# Designing a minibinder for bacterial D,D-heptose 1,7-bisphosphate phosphatase

The target is bacterial D,D-heptose 1,7-bisphosphate phosphatase.

Target sequence: MKKRLIFLDRDGVINEDFGYVSKIENFKFCKGVFEACKEFLKLGFEIVIVTNQSGIGRGYYTIDDFKDLTNHMLNEFKKENIDILKVYFCPHNPDLDCSCRKPKNGMVLEALSDFDIDLNNSWLIGDKLSDIECAKNANIPNRVLISEKDEKNEDYFIAKSLFDSLKYIKERYEI

Starting minibinder sequence: MTATGRLIDIYEAAGSLRRFVKRAVDSGEPVTEEQAEIIAAMADDLKEAIRLFLRDEGKEYLAQ

Here is the predicted structure of the unmutated complex.
Amino acid sequence: MKKRLIFLDRDGVINEDFGYVSKIENFKFCKGVFEACKEFLKLGFEIVIVTNQSGIGRGYYTIDDFKDLTNHMLNEFKKENIDILKVYFCPHNPDLDCSCRKPKNGMVLEALSDFDIDLNNSWLIGDKLSDIECAKNANIPNRVLISEKDEKNEDYFIAKSLFDSLKYIKERYEI
Amino acid sequence: MTATGRLIDIYEAAGSLRRFVKRAVDSGEPVTEEQAEIIAAMADDLKEAIRLFLRDEGKEYLAQ
Repeated sequence: MKKRLIFLDRDGVINEDFGYVSKIENFKFCKGVFEACKEFLKLGFEIVIVTNQSGIGRGYYTIDDFKDLTNHMLNEFKKENIDILKVYFCPHNPDLDCSCRKPKNGMVLEALSDFDIDLNNSWLIGDKLSDIECAKNANIPNRVLISEKDEKNEDYFIAKSLFDSLKYIKERYEI
Repeated sequence: MTATGRLIDIYEAAGSLRRFVKRAVDSGEPVTEEQAEIIAAMADDLKEAIRLFLRDEGKEYLAQ
């Protein structure tokens, strides 16, 4: 059976974006994240994370620093009975012409090789335009931008938080 | 990377710098040396994003 996924950005969606967040002591979950993720799972979605981590390629922190932080994040999710299916990341300096750094779709293509995904019924949620463009490049039609702006458009929904994004998802998939 | 991708990188680098500075100011605390180093790094990242755009356009000489 094809999986319906929620593709989540990390920084600015799951955790507060303090810039190059690489240490556990600086990793602070955004308000309502656990509650939102529980609702995604209850609705029959699975959750993957797709995150640009250019701080690795820039030399600001190491892959081991990222792995330690990621394990911390996943343990906190597990304490809440939330299983994250997989974490995808792009470690590259932007001066490399890689395929995985958002807005390119390489991390989504990797998820497509790992799982049988129903993209038409999957969602991508981020706080940056690179997330929206990534979703467009990957043919994910359901796109949410986390923003304080209140502008209406046809390319994506706007939510004030991850929890607020549920208003669009529940309307689409109610019975 | 496409020109659109480079322009998105520039826009987001500027946004990240602005948000970091705003957060530091809103804390009401003096800017620490560590925060100042992060601000400098973000500014350098913004300049580099612009240089990469200019390089891809064949105009790297403008990024001096």

Every structure and binding effect described here is a computed prediction, not a measurement.

## Step 1: E12N and L52H

Binder E12, on helix 1, lies against target K128 and S130, hydrogen bonding to the backbone of L129 and S130 and to the S130 side chain. Binder L52, on helix 2, rests on target P94 and D95. In the computational model, do E12N and L52H tighten or loosen the complex?

Result: They loosen the modelled complex, so the start remains the working design. The variant cannot be placed reliably, leaving its contacts unknown. A neutral amide may suit the target's backbone NH groups less well than a carboxylate, though L52H could also be responsible.

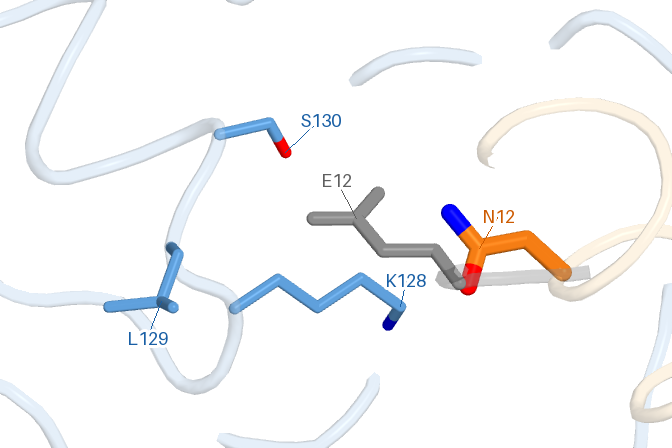
E12N beside target K128, L129 and S130, with the old side chain gray, the new one orange and target residues blue. These views use one predicted model apiece and draw its polar contacts as dashes; some don't hold up in repeat predictions, and the text doesn't count them.

## Step 2: M1D and E12W

Binder M1, in the opening loop, hydrogen bonds through its backbone to target D97, while binder E12 holds target L129 and S130. Which direction does predicted binding move with M1D and E12W?

Result: Downward, and both are dropped. No trustworthy arrangement emerges. Tryptophan cannot accept hydrogen bonds as glutamate does, and an aspartate near target D97 might be repelled, so either mutation could contribute.

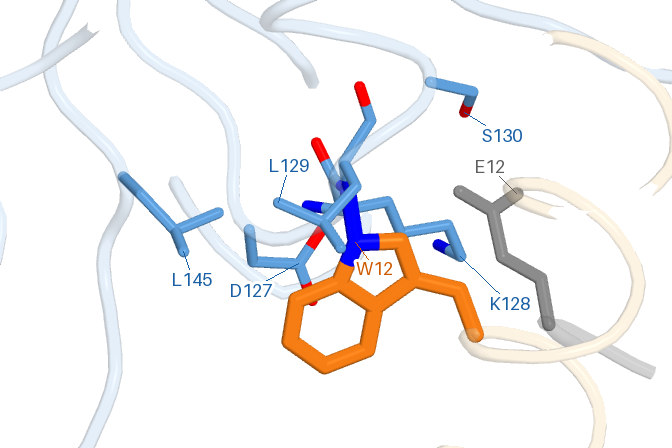
E12W with target D127, K128, L129 and S130.

## Step 3: I8Y and E48H

Binder I8, on helix 1, sits against target S130 and E133. Binder E48, on helix 2, lies near another negative charge, target D95. What is the expected binding outcome of I8Y and E48H relative to the working design?

Result: Likely impaired, so neither stays. The binder's placement is uncertain. Removing a repulsion ought to help, which casts suspicion on the bulky tyrosine, but the pair does not separate the two effects.

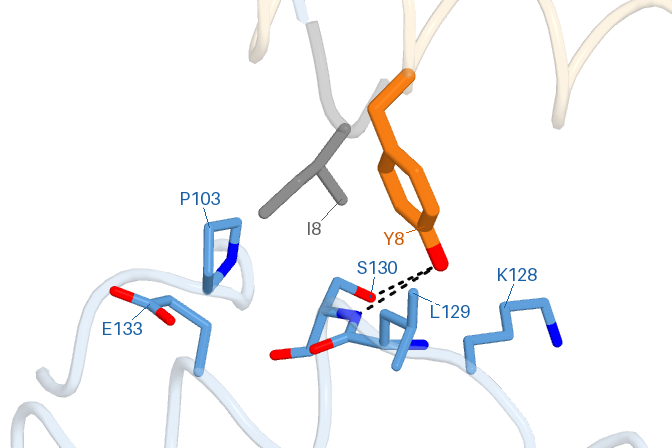
I8Y among target P103, L129, S130 and E133.

## Step 4: R23V

Binder R23, late in helix 1, hydrogen bonds to the backbone of target D17 and leans on F18. Is predicted binding gained or reduced with R23V?

Result: Reduced, and the arginine stays. There is no dependable structure to inspect, but this loss belongs to a single mutation. Valine is short and has no side-chain donor, so it probably cannot reach and hold this target loop.

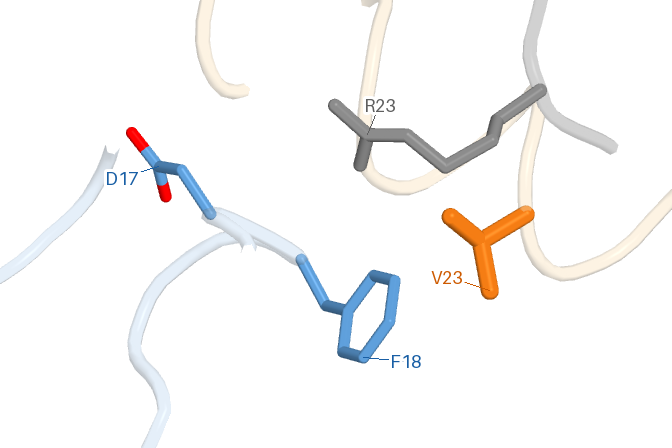
R23V next to target D17 and F18.

## Step 5: R23N and D45W

Binder R23 contacts target D17 and F18. Binder D45, on helix 2, nestles against target R58 and Y60, with a salt bridge to R58 and hydrogen bonds to Y20 and Y60. In the model, do R23N and D45W tighten or loosen the complex?

Result: They loosen the modelled complex and are set aside. With no clear binding position, the reasons are inferred: asparagine may be too short to replace arginine, and tryptophan puts a large uncharged ring into a polar site.

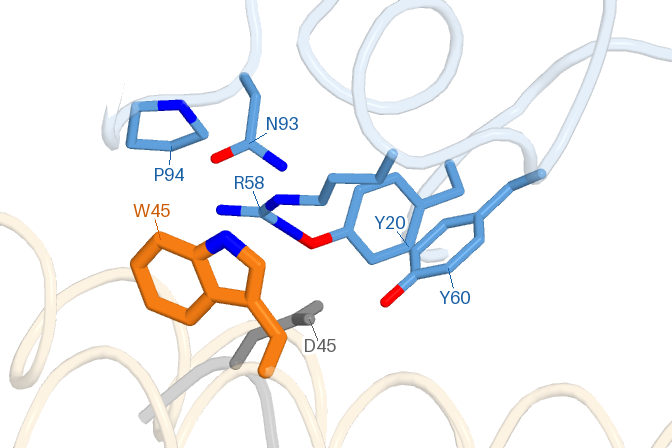
D45W with target Y20, R58, Y60, N93 and P94.

## Step 6: M1W

Binder M1 engages the target through a backbone hydrogen bond to D97. Which direction does predicted binding move with M1W?

Result: Upward, and M1W joins the working design. The tryptophan settles against target P103 and K104 in place of the old hydrogen bond. Binder R6 and R55 both gain salt bridges to target D97, and binder R19 no longer sits near the positive charge of target K128. The broad indole probably covers the proline ring and lysine's hydrocarbon stem well, and may seat this end of the binder so that the salt bridges can form.

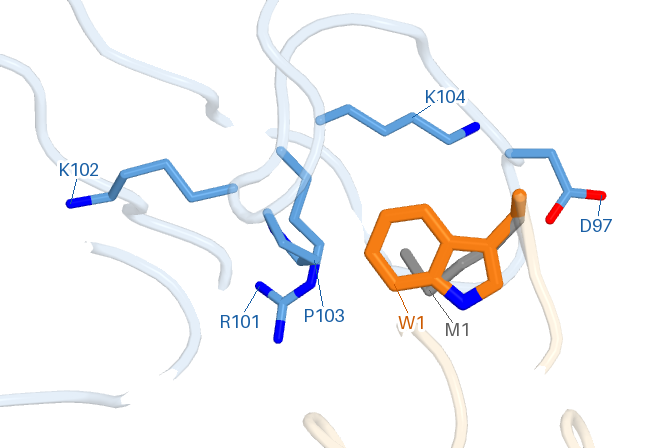
M1W beside target D97, R101, P103 and K104.

## Step 7: W1H and D45Q

Binder W1 now covers target P103 and K104, while binder D45 pairs with target R58 and hydrogen bonds to Y20 and Y60. What binding outcome is expected from W1H and D45Q relative to the working design?

Result: Likely impaired, and severely, so both are discarded. The model finds no convincing placement. Histidine offers less surface than tryptophan, and glutamine lacks the charge for a salt bridge; either loss could matter.

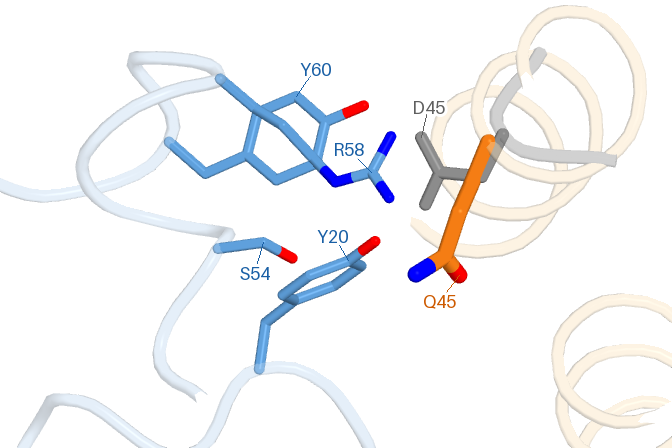
D45Q laid onto the earlier design's pose, with target Y20, S54, R58 and Y60.

## Step 8: D45Y

Binder D45 again supplies a small carboxylate among target Y20, R58 and Y60. Is predicted binding gained or reduced with D45Y alone?

Result: Greatly reduced, and the aspartate stays. Although the new contacts cannot be read reliably, this step isolates position 45. Tyrosine can still hydrogen bond, so the site apparently needs more: negative charge, compactness or both.

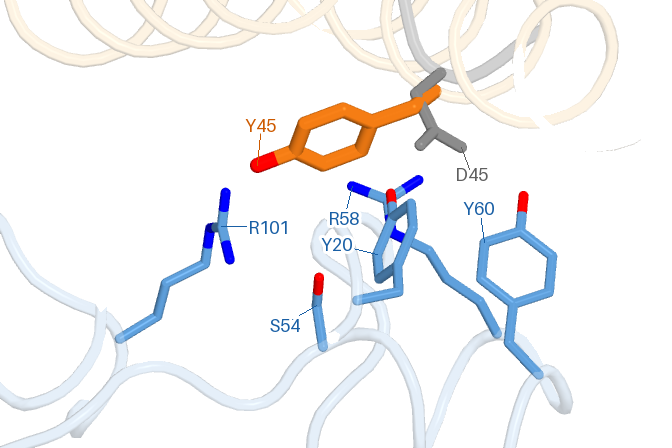
D45Y overlaid on the earlier design's pose, with target Y20, R58, Y60 and R101.

## Step 9: D45E and E48R

Binder D45 is paired with the opposite charge of target R58, whereas binder E48 neighbours the like charge of target D95. In the model, do D45E and E48R tighten or loosen the complex?

Result: They loosen the modelled complex sharply, and neither is kept. The charges look sensible on paper, yet no reliable structure results. Glutamate's extra length may upset the polar network, or arginine may fit poorly; the cause remains open.

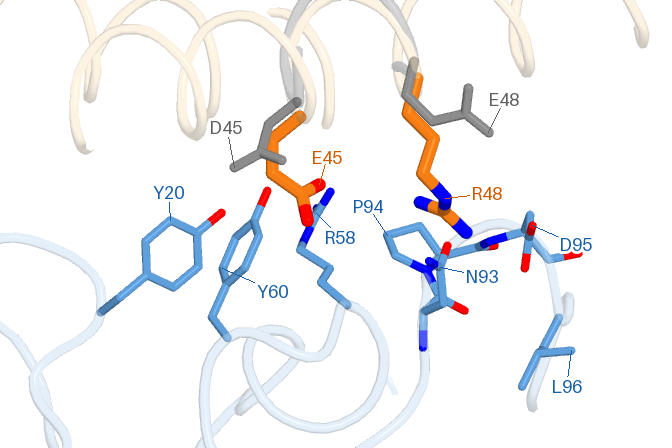
D45E and E48R laid onto the earlier design's pose, near target Y20, R58, Y60 and D95.

## Step 10: I8S

In the working design, binder I8 touches target L129, S130 and E133. Which direction does predicted binding move with I8S?

Result: Steeply downward, so I8 remains. The variant has no well-defined position on the target. Small, polar serine probably leaves bare the helical surface that isoleucine covers. A need for a medium-sized hydrophobic side chain would also fit the tyrosine variant in step 3.

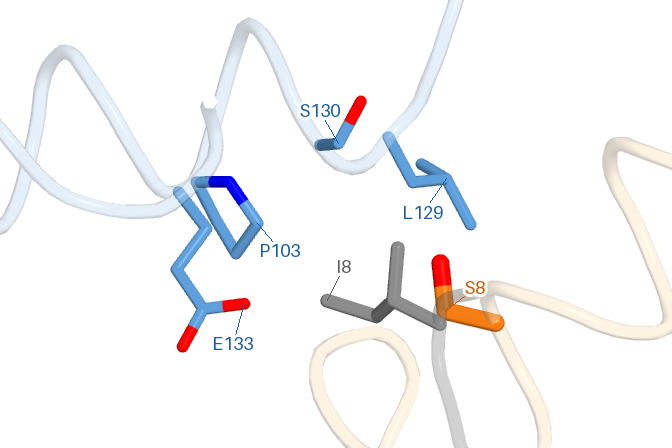
I8S with target P103, L129, S130 and E133.

## Step 11: E12D and M42N

Binder E12 hydrogen bonds to target L129 and S130, while binder M42, on helix 2, only grazes target G19. What is the expected binding outcome of E12D and M42N relative to the working design?

Result: Likely improved, by a wide margin, and both are carried forward. Binder D12 preserves the hydrogen bonds and the contact with target K128, while N42 just brushes target Y20. Binder W1 gains a hydrogen bond to the backbone of target C98, and binder F20 now meets target D17. However, binder D45 loses its bond to target Y60, and binder R19 is again near target K128.

The shorter acid may hold the same site with less flexibility and let the helix sit closer. That is an inference, and M42N may share the credit.

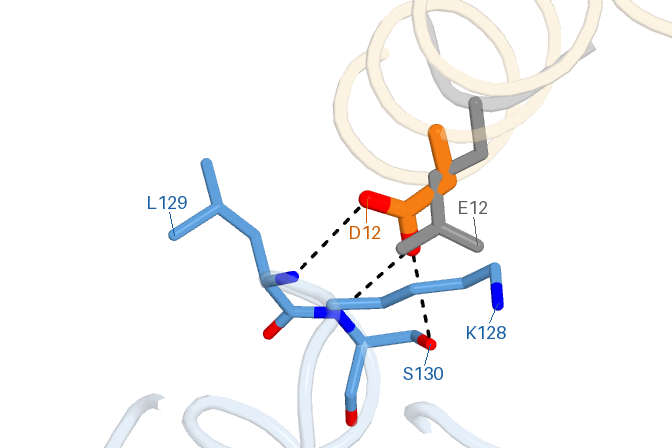
E12D beside target K128, L129 and S130.

## Step 12: R6H and R23K

Binder R6, early in helix 1, forms a salt bridge with target D97. Binder R23 holds the backbone of target D17 and rests on F18. Is predicted binding gained or reduced with R6H and R23K?

Result: Reduced, so both arginines stay. H6 makes no lasting contact, and K23 only skims its target partners. Binder W1 loses its contacts with target D97 and C98, and binder R55 loses its bridge to D97. Both ends of the helix seem to suffer, and positive charge alone apparently does not reproduce the contacts of R23's flat guanidinium group.

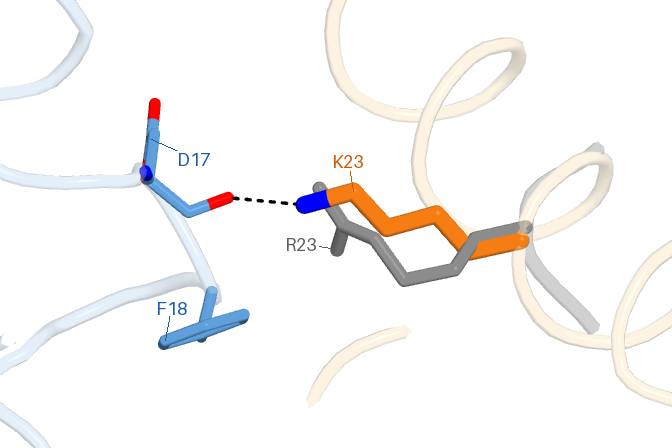
R23K next to target D17 and F18.

## Step 13: F20R and D45E

Binder F20, on helix 1, lies across target D17, F18 and G19. Binder D45 bonds to target Y20 and R58. In the model, do F20R and D45E tighten or loosen the complex?

Result: They loosen the modelled complex and are dropped. R20 trades the ring's contacts for a salt bridge with target D17. E45 still bonds to target Y20 and touches R58, but its salt bridge shifts to R101. Binder W1 loses its bond to target C98, and binder I38 leaves target G19. The new charge pairs probably fail to repay the lost fit.

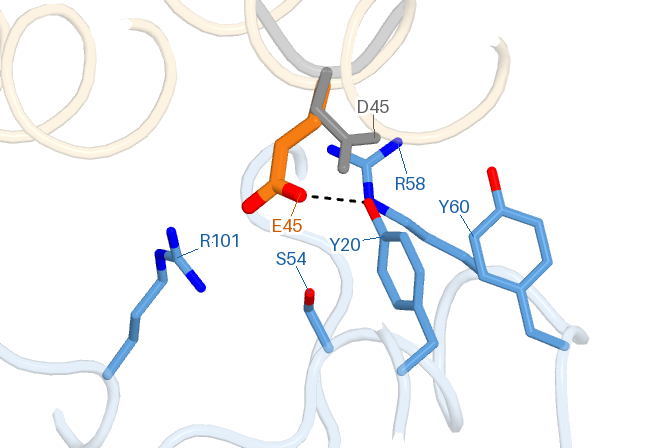
D45E among target Y20, R58, Y60 and R101.

## Step 14: D9Y and I38S

Binder D9, on helix 1, forms a salt bridge with target R101. Binder I38, on helix 2, sits against target G19 and Y20. Which direction does predicted binding move with D9Y and I38S?

Result: Downward, leaving the working design unchanged. Y9 hydrogen bonds to target R58 and touches P94, while S38 bonds to the backbone of target F18. Binder W1 loses contacts with target C98 and R101. The new hydrogen bonds seem a poor exchange for a salt bridge and nonpolar contact.

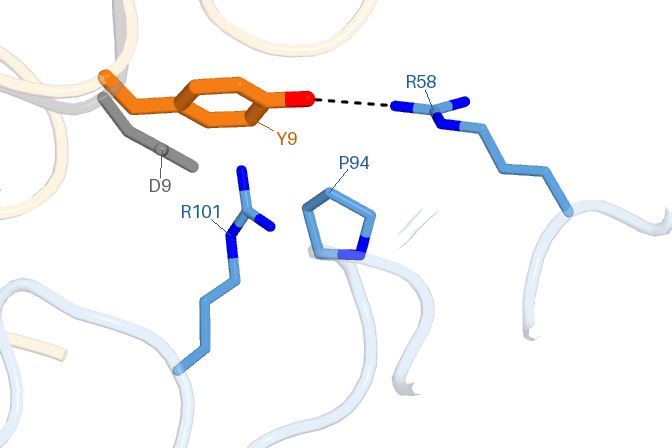
D9Y with target R58, P94 and R101.

## Step 15: T4V and R23P

Binder T4, near the start of helix 1, scarcely reaches target E133, while binder R23 engages target D17 and F18. What binding outcome is expected from T4V and R23P relative to the working design?

Result: Likely impaired, and neither is retained. Neither new residue keeps a stable hold on the target. Binder R19 gains a salt bridge with target D127, but binder W1 loses its bond to target C98. Proline is the likelier cause, since it removes arginine's contacts and tends to disturb helices, though it is not tested alone.

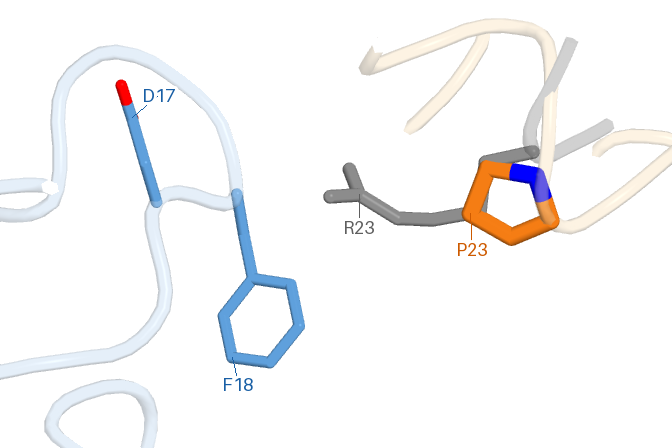
R23P beside target D17 and F18.

## Step 16: F20E

The ring of binder F20 covers the target loop from D17 to G19. Is predicted binding gained or reduced with F20E?

Result: Reduced, so F20 stays. Glutamate gives up those contacts and brings a negative charge near target D17. Binder R19 picks up contacts with D17, and binder A41 with target Y20, while binder I38 loses target G19. Repulsion may contribute, but the positive arginine in step 13 also belongs to a poorer variant, suggesting that the ring itself matters.

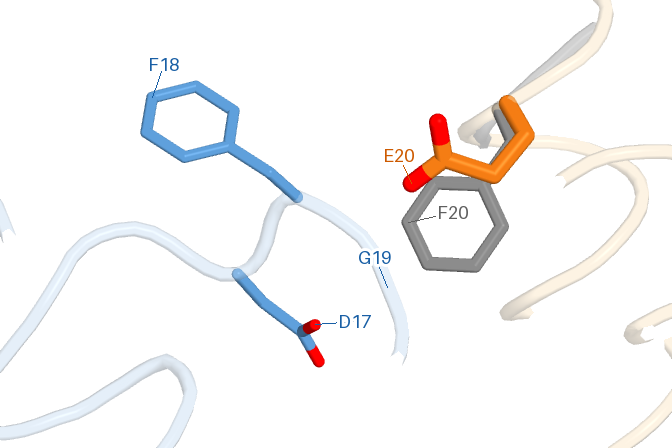
F20E with target D17, F18 and G19.

## Step 17: T4K and D9E

Binder T4 makes only glancing contact with target E133, and binder D9 pairs with target R101. In the model, do T4K and D9E tighten or loosen the complex?

Result: They tighten the modelled complex, and both enter the working design. K4 lies along target E133 and forms a salt bridge with it, despite the nearby positive charge of target K136. E9 keeps the bridge to target R101 and adds contact with P103. Extra reach plausibly helps at both positions, although their shares cannot be separated.

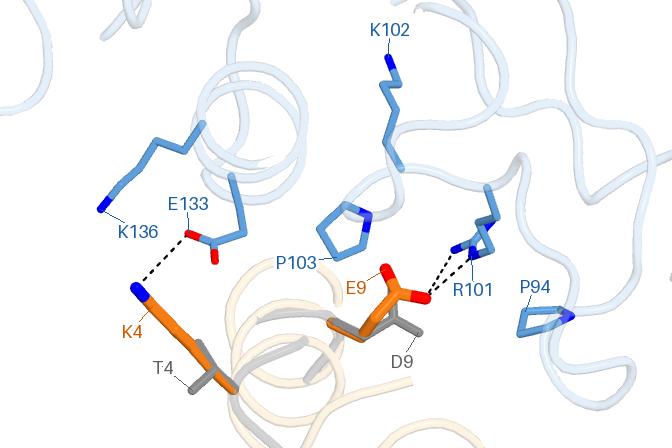
D9E and T4K with target R101, P103, E133 and K136.

## Step 18: K4A and I38L

Binder K4 now pairs with target E133, while binder I38 rests on target G19 and Y20. Which direction does predicted binding move with K4A and I38L?

Result: Far downward, and both are rejected. A4 has no persistent contact, and L38 only brushes target F18 and G19. Binder E34 loses a hydrogen bond to target N26, and binder A41 loses contact with target Y60. The missing salt bridge probably costs something, and leucine's different branching may unseat this part of helix 2.

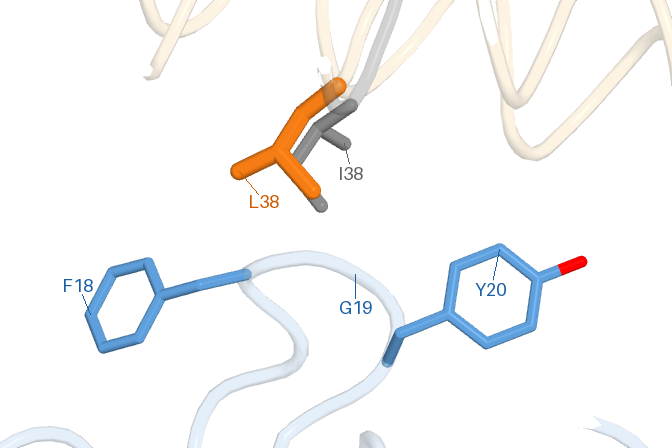
I38L beside target F18, G19 and Y20.

## Step 19: E9A and F20L

Binder E9 bridges to target R101 and touches P103, and binder F20 spans target D17, F18 and G19. What is the expected binding outcome of E9A and F20L relative to the working design?

Result: Likely impaired, so the working design stands. A9 has no steady partner, and L20 retains only target F18. Binder E34 loses its bond to target N26, and binder I38 its contact with target Y20. Both smaller side chains plausibly contribute by leaving part of the surface unengaged.

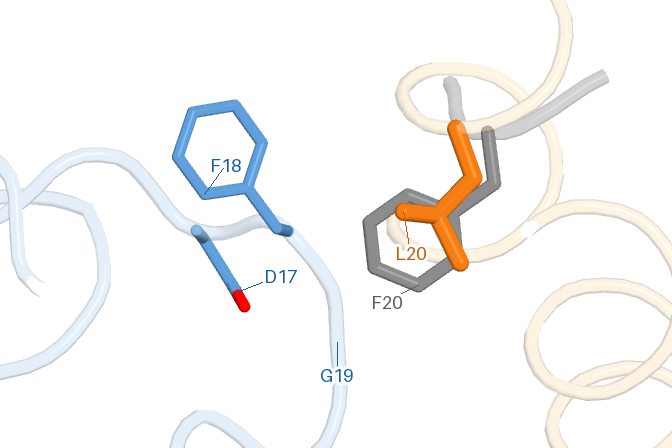
F20L with target D17, F18 and G19.

## The final design

The best design overall comes from step 17 and carries M1W, T4K, D9E, E12D and M42N. It is predicted to bind far better than the start, and its interface is modelled with confidence.

Final sequence: WTAKGRLIEIYDAAGSLRRFVKRAVDSGEPVTEEQAEIIAANADDLKEAIRLFLRDEGKEYLAQ

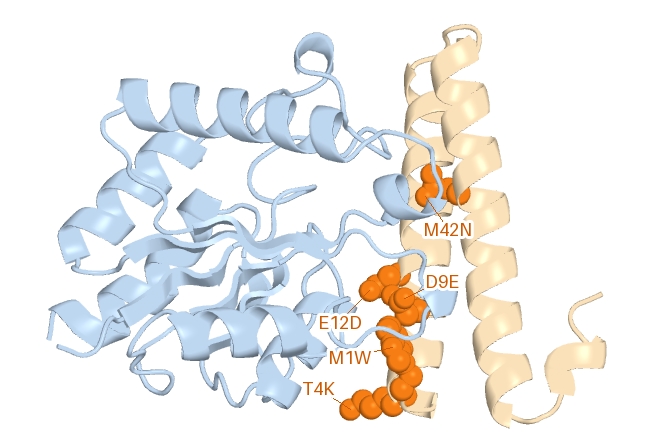
The whole final complex, with the target pale blue, the binder pale orange and side chains that differ from the start as orange spheres.

## What this target wants from a binder

The predictions favor three well-placed acids on the binder: a short D12 against target L129 and S130, E9 reaching target R101, and a compact D45 between target Y20 and R58. They also favor basic binder residues, with K4 facing target E133, R6 and R55 facing target D97, and R23 holding the backbone of target D17.

For shape, the models prefer a large aromatic at binder position 1 over target P103 and K104, isoleucine at 8 against the target helix around S130, and phenylalanine at 20 and isoleucine at 38 on the target loop from D17 to Y20. Single mutations support positions 1, 8, 20, 23 and 45; the others rest on paired mutations or modelled contacts.

The predictions argue against bulky or neutral replacements for binder D12 and D45, a small polar residue at 8, charge at 20, and shorter substitutes for R23. They favor matching charge while preserving length and shape, since a new salt bridge or hydrogen bond need not repay the close fit it displaces.